Client: What does this binder cover on its target, the bacterial endoribonuclease YbeY? Here are the two starting sequences.
Target, YbeY: MFKYQIITNPNFLIDEEIIKNIFLEVDNIIDKKQNGILNIVFVTLDEIQKLNKDYRQKDYATDVLSFHYFLDFLLVKDDEIAGELIFAEEKIISQGIEYGLGTQKEFYKLLIHSILHILGFDHEIDSDYEIMQNYENVIWNKIFDKN
Starting binder: MSKEEESEKIKEQIRRMMRVIEFFIRLQKKAGSKPGEKAEKLLNIYKKMLEMALDSGDLEIMKETYELMKRILKAN

This is the structural model for those sequences.
Amino acid sequence: MFKYQIITNPNFLIDEEIIKNIFLEVDNIIDKKQNGILNIVFVTLDEIQKLNKDYRQKDYATDVLSFHYFLDFLLVKDDEIAGELIFAEEKIISQGIEYGLGTQKEFYKLLIHSILHILGFDHEIDSDYEIMQNYENVIWNKIFDKN
Amino acid sequence: MSKEEESEKIKEQIRRMMRVIEFFIRLQKKAGSKPGEKAEKLLNIYKKMLEMALDSGDLEIMKETYELMKRILKAN
């Protein structure tokens, strides 16, 4: 199971029990090695835009970027950083309003999404998008639609 | 595309990758954790490999180093 650490706190409330349950359900549902620590990082629109431009050559602020440092997660030890989950705080707030979930639930949705990206799930083609979305929905329902 | 144009494109790609690595080095320092110190050491090795490739000016060395770093440092 991935561990996590929060590098900076956002200006909205987060429930770490929900975060812990997300990591637990991802571990239970996804049959992939999940060793090490994921950094949870909140950044400005300008910061994530620069990262997106520098790495993906896309000059816009995205809502989340997921990075990892290893060719194979089998090589990651439990006391090592496995990757970075980079969130644009202002984008989460605006999307939470626009999509109707509110800020906190929008963050949890993006957190699930970002962990699946770290594990190698992708949405660049329609069949991969459907597989990833199905996992996201199952994990979401386990967290918010318990029992 | 000319070899000179290819060379300038790969140099810019390497410089961008180095800026991404520098951002992550700063995150590990801010975390101040023992896992972060290990990650910082690894990231500095990657940065050094890119610096040496850039300093070489050799098109094939730069391309090979950049492609290796893309496989190691992957984002979505």

Consultant: It covers a mostly greasy surface with charged edges. The target offers L51, D54 and Y55 on a helix, V41, F67, E84 and I86 on strands, and a loop running through Y69, F70, D79 and E80. The binder lays its first helix across the middle, sets its second near the acidic loop, and runs its C-terminal end along S66 to F70, where backbone pairs with backbone. Each effect we discuss rests on how a structure prediction model scores the interface; structures and outcomes alike are computed, not measured.

Client: Take the first variant: L to F at position 27 with L to M at position 43. In the reference, L27 on the first helix touches the target's V41, and L43 on the second helix rests on its Y69.

Consultant: Predicted affinity decreases. F27 reaches V41, V43 and I86, while M43 keeps Y69, so the contacts alone don't explain the loss. The larger ring may fit poorly, but the pair can't be separated. The reference stays as it was.

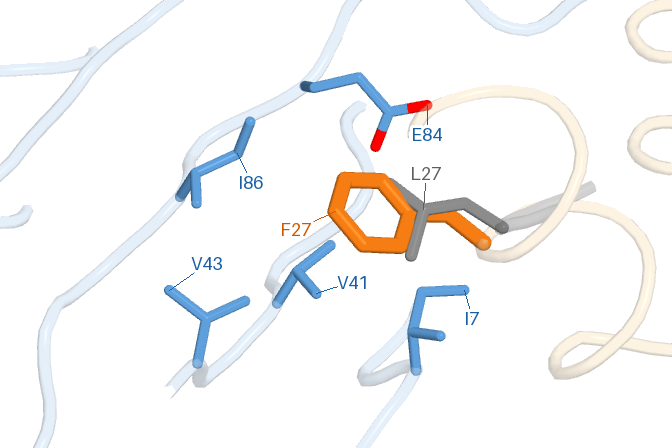
L to F at position 27, with the old side chain in gray, the new one in orange and target residues including V41, V43 and I86 in blue. The close-ups each come from a single predicted structure, whose polar contacts are dashed; the text goes by what most predictions agree on, which may be fewer bonds.

Client: Next, Q to W at position 28. Q28 sits mid-helix and hydrogen-bonds to the target's N39, Y69 and E84.

Consultant: This variant is far less likely to bind, by the model, and is dropped. W28 lies against Y69, I81 and E84 but keeps only the hydrogen bond to E84. Nearby, the binder's K38 loses its salt bridge with E80. The likely reason is that a bulky, mostly nonpolar ring replaces a compact polar side chain among polar partners.

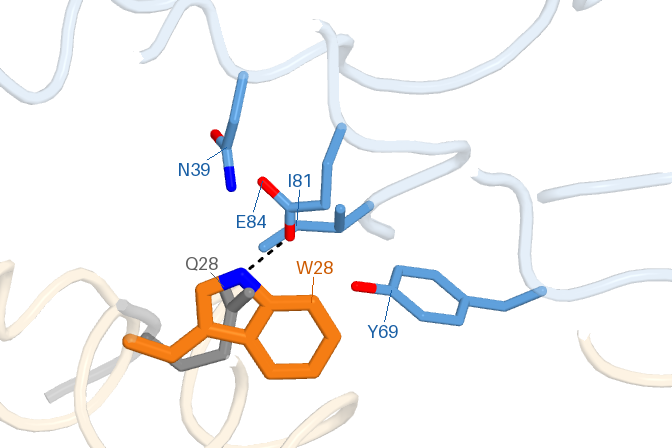
Q to W at position 28, beside the target's N39, Y69, I81 and E84.

Client: What about Q to Y at the same position? Tyrosine is aromatic too, but it carries a hydroxyl.

Consultant: Binding is again predicted to weaken by a large margin, and Q28 remains. Y28 holds the hydrogen bonds to Y69 and E84 and adds contact with I81, yet loses N39. Both aromatic replacements give up N39, so that lost bond, together with the added bulk, is a plausible cause.

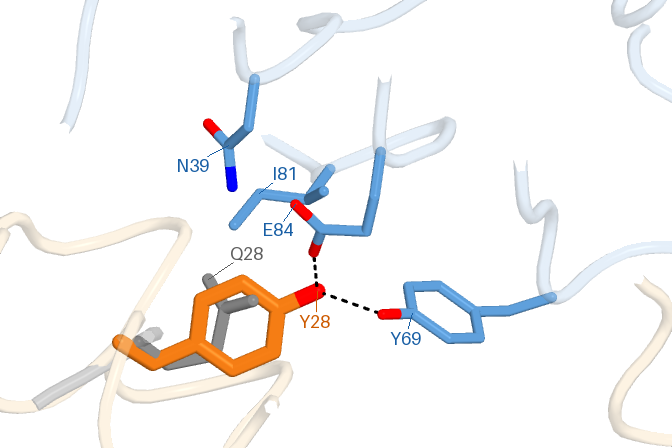
Q to Y at position 28, beside the target's N39, Y69, I81 and E84.

Client: Then L to F at position 43, on its own. L43 rests on the target's Y69.

Consultant: The model sees next to no difference, so the reference is kept. F43 still rests on Y69, which suggests that either nonpolar side chain can serve there. K38 loses its salt bridge with D79 in this model, without a visible penalty overall.

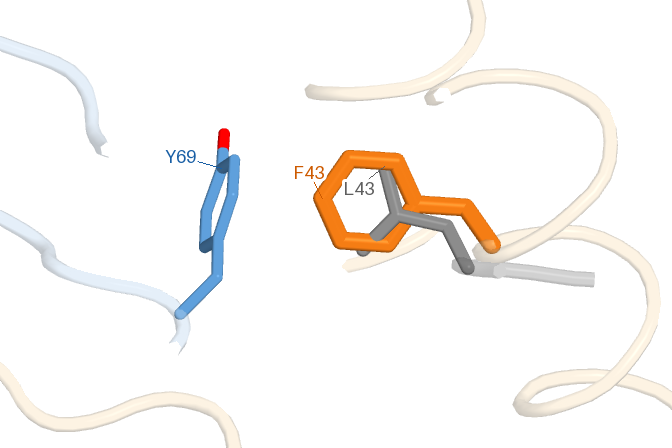
L to F at position 43, beside the target's Y69.

Client: Consider Y to N at position 66, on the third helix. Y66 only grazes the target's Q57.

Consultant: Predicted affinity hardly moves, and the mutation is not carried forward. N66 has no lasting contact with the target. Since Y66 contributed so little, losing it probably costs little.

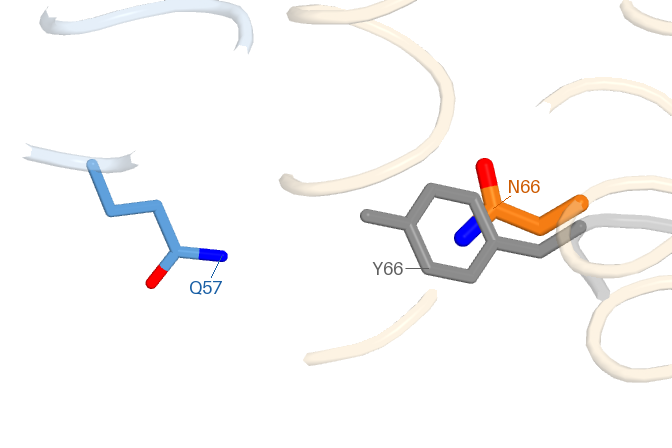
Y to N at position 66, near the target's Q57.

Client: Now V to I at position 20, on the first helix. V20 touches the target's D54, Y55 and F67.

Consultant: Binding is predicted to strengthen, so I20 joins the reference. It touches the same three residues, and some neighboring contacts come while others go. The extra carbon may fill the greasy space near Y55 and F67 a little better, though the contact list doesn't prove it.

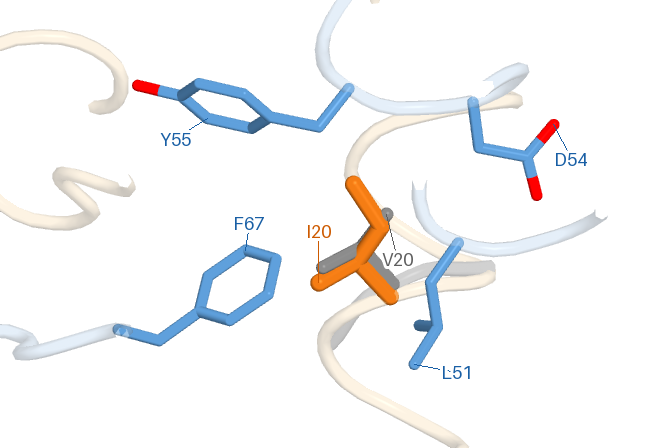
V to I at position 20, beside the target's L51, D54, Y55 and F67.

Client: The next variant pairs R to K at position 16 with K to R at position 38. R16 touches the target's D54 and Q57. K38 makes salt bridges with D79 and E80, though it also sits close to the target's K77.

Consultant: It is less likely to bind, by the model, and both mutations are dropped. K16 keeps D54 but loses Q57. R38 keeps the salt bridge with D79 and its side chain bonds to that residue's backbone, but the link to E80 is gone. Positive charge is conserved at both positions, so the lost contacts are the better suspects; which matters more is unknown.

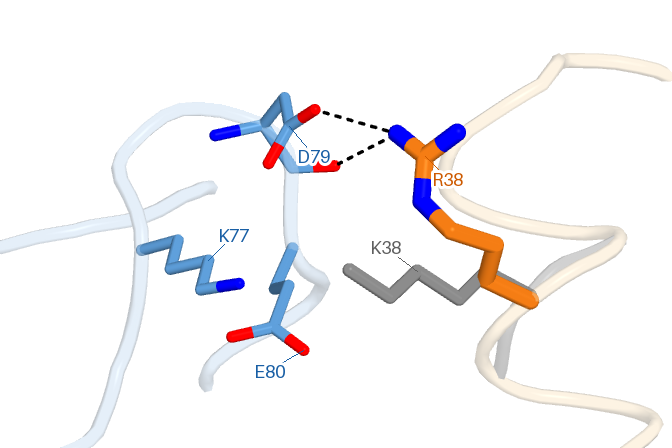
K to R at position 38, beside the target's K77, D79 and E80.

Client: What happens with K to E at position 74, in the C-terminal tail? K74 lies against the target's H68 and pairs with it backbone to backbone.

Consultant: Predicted affinity increases, and E74 enters the reference alongside I20. E74 touches Y55, and its backbone still hydrogen-bonds to H68. Q28 also regains a hydrogen bond to Y69. Neither the lysine nor the glutamate shows a charged partner here, so the contacts leave the cause open.

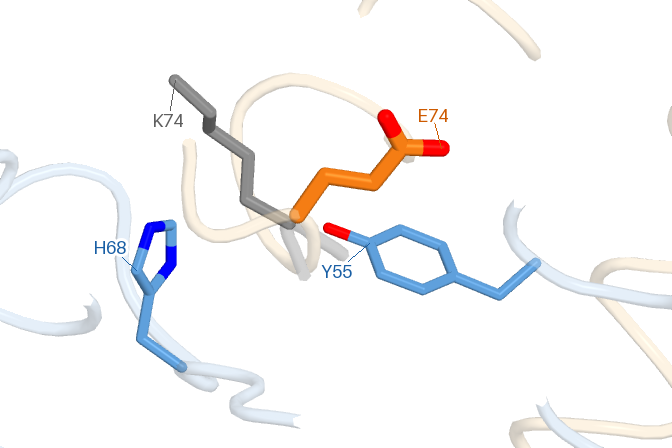
K to E at position 74, beside the target's Y55 and H68.

Client: Next come R to K at position 71 and L to K at position 73, both on the third helix. R71 grazes the target's H68 and L71. L73 rests on Y69 and pairs with H68 through its backbone.

Consultant: Binding is predicted to weaken greatly, and the reference stands. K71 touches F70, while K73 leaves Y69 for H68 and its backbone bonds to Y55 instead. Putting a charged side chain where leucine met an aromatic ring is a likely problem, but the two mutations were modelled together.

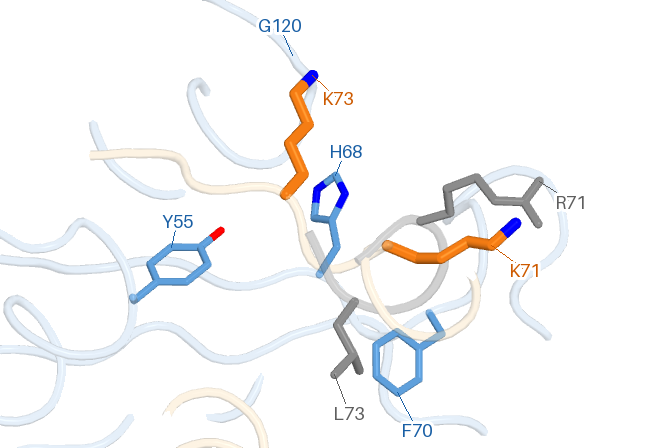
R to K at position 71 and L to K at position 73, with the old binder laid onto the new pose near the target's Y55, H68 and F70.

Client: And F to A at position 24? F24 faces the target from the first helix, touching F67, Y69 and E84.

Consultant: The variant is much less likely to bind, by the model, so F24 stays. A24 still meets F67 and Y69 but no longer reaches E84. With a single mutation, the inference is fairly direct: alanine is too small to replace the ring's nonpolar surface.

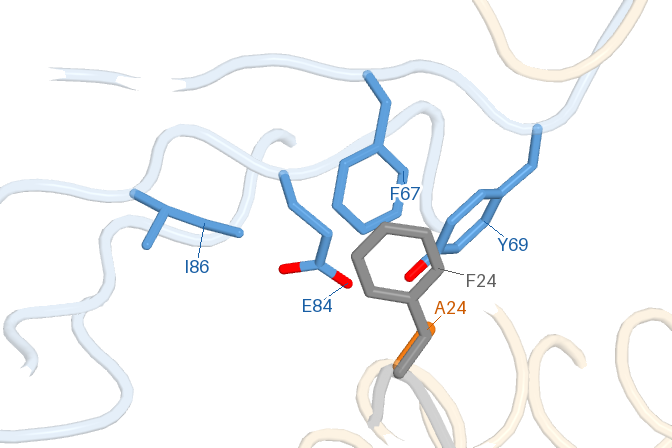
F to A at position 24, beside the target's F67, Y69, E84 and I86.

Client: Now L to F at position 43 returns, joined by E to L at position 74. L43 rests on the target's Y69; E74 touches Y55, and its backbone bonds to H68.

Consultant: Predicted affinity falls sharply, and neither mutation is kept. F43 holds Y69, but L74 merely brushes Y55, F67 and H68, and its backbone bond to H68 disappears. That loss may contribute. The phenylalanine made almost no difference alone, but against an earlier reference, so the blame can't simply pass to L74.

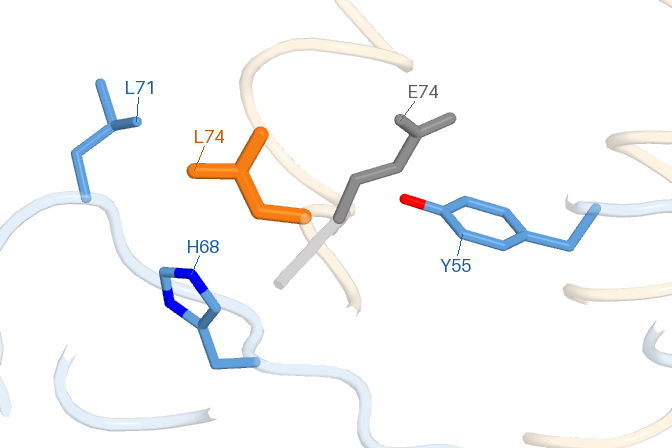
E to L at position 74, beside the target's Y55, H68 and L71.

Client: Try K to T at position 30, near the end of the first helix. K30 touches the target's T8.

Consultant: The prediction is essentially flat, and K30 remains. The shorter T30 makes no lasting contact with the target. The lysine's touch on T8 therefore seems to matter little.

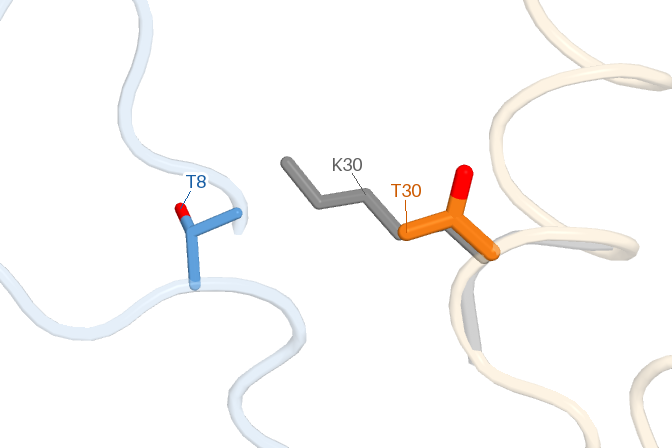
K to T at position 30, near the target's T8.

Client: The following variant has R to V at position 71 and A to Y at position 75. R71 grazes the target's H68 and L71; A75 touches S66, H117 and I118, and its backbone bonds to Y55.

Consultant: Binding is predicted to weaken, so the reference is unchanged. V71 rests on L71. Y75 shifts to H68 and G120, gaining a side-chain hydrogen bond to G120's backbone but losing all the contacts A75 made. The bulky tyrosine may not fit where alanine sat, though its partner mutation clouds the reading.

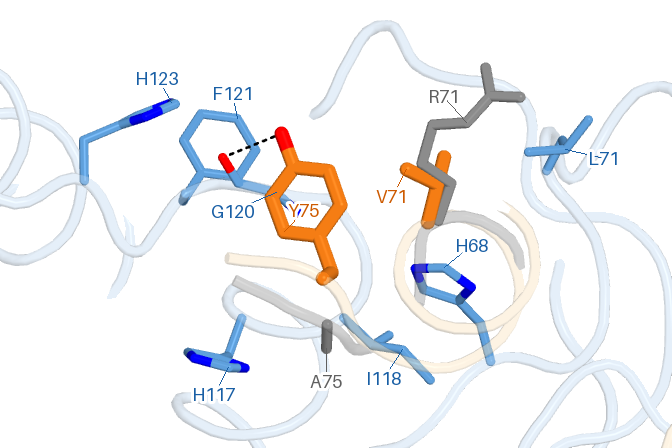
R to V at position 71 and A to Y at position 75, near the target's H68, L71, H117, I118 and G120.

Client: Next, R to K at position 19 with L to V at position 73. R19 forms a salt bridge with the target's D54. L73 rests on Y69 and pairs with H68 through its backbone.

Consultant: Predicted affinity decreases, and both mutations are left behind. K19 only skims D54, without the salt bridge. V73 loses Y69 and the backbone pairing, keeping slight contact with F67 and H68. The smaller valine probably covers less of the target, but the share owed to each mutation is unresolved.

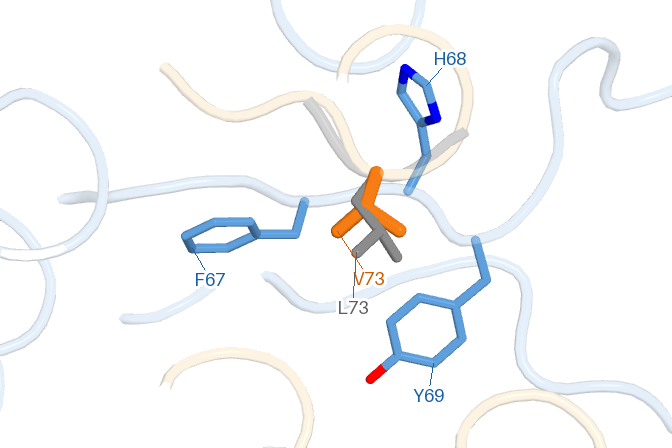
L to V at position 73, beside the target's F67, H68 and Y69.

Client: What of R to S at position 19 with E to L at position 74? R19 has its salt bridge with the target's D54, while E74 touches Y55 and bonds to H68 through its backbone.

Consultant: The model calls it roughly even, so the reference holds. S19 hydrogen-bonds to K50 and D54. L74 touches Y55 and F67 and keeps the backbone bond to H68. Polar contact with D54 may partly make up for the missing salt bridge, although a gain at one position could hide a loss at the other.

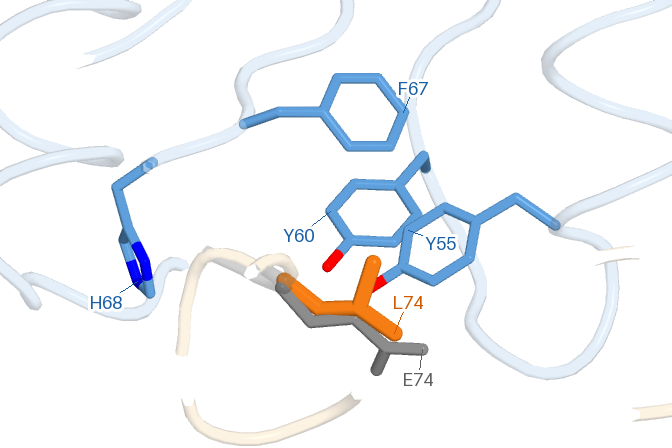
E to L at position 74, beside the target's Y55, F67 and H68.

Client: Consider E to F at position 74 with A to P at position 75. E74 touches the target's Y55, with a backbone bond to H68; A75 touches S66, H117 and I118, with a backbone bond to Y55.

Consultant: This variant is more likely to bind, by the model, and both mutations enter the reference. F74 lies against Y55 and F67. P75 touches S66, F67, H68, H117 and I118. The two backbone bonds are lost, but added nonpolar contact plausibly outweighs them. The credit belongs to the pair, since neither is tested alone.

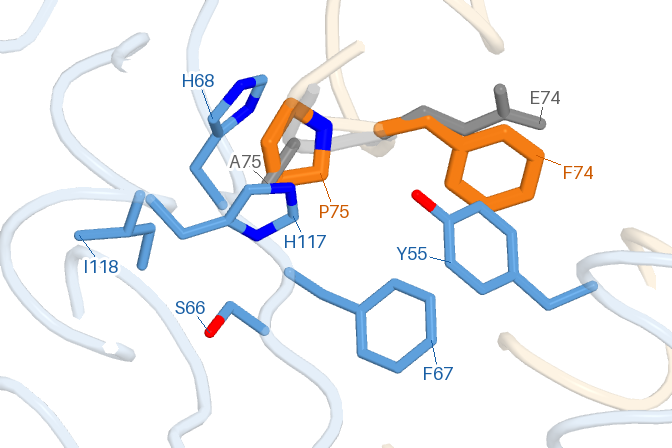
E to F at position 74 and A to P at position 75, beside the target's Y55, S66, F67, H68, H117 and I118.

Client: Which design stands at the end, and how does it compare with the start?

Consultant: The best design is this latest reference, carrying I20, F74 and P75. Its predicted affinity is far higher than the starting binder's, and the model is confident of the interface. Whether it really binds is unknown.
Final binder: MSKEEESEKIKEQIRRMMRIIEFFIRLQKKAGSKPGEKAEKLLNIYKKMLEMALDSGDLEIMKETYELMKRILFPN

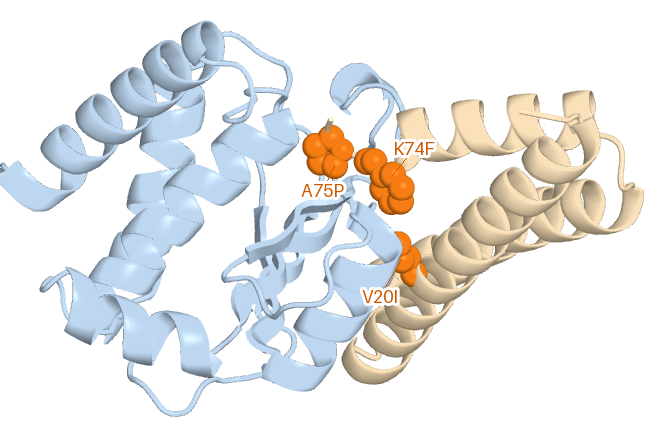
The whole final complex, with the target in pale blue, the binder in pale orange and the side chains that differ from the start as orange spheres.

Client: So what does this target want from a binder?

Consultant: The predictions favor a nonpolar first helix with one polar exception. Position 24 wants a large aromatic side chain against F67 and Y69, and position 20 prefers isoleucine to valine. Position 28 should stay glutamine, which reaches N39, Y69 and E84; both aromatic substitutes fare far worse.

On the second helix, L43 meets Y69, and phenylalanine alone does about as well. A basic side chain at position 38 suits acidic D79 and E80, with lysine the safer choice, though arginine was tried only in a pair. At position 19, arginine bridges D54, yet a pair containing serine holds even, so that salt bridge may not be essential.

At the C-terminal end, leucine at position 73 looks worth keeping: lysine and valine both appear in weaker pairs. Phenylalanine at 74 and proline at 75 are favored together over Y55, F67 and H117, whereas tyrosine at 75 belongs to a weaker pair. Leucine at 74 depends on its company, being neutral in one pair and poor in another.

Avoid shrinking F24, crowding Q28 with rings, or placing charge at position 73. Positions 30 and 66 tolerate the changes tried, so they offer little to gain or lose.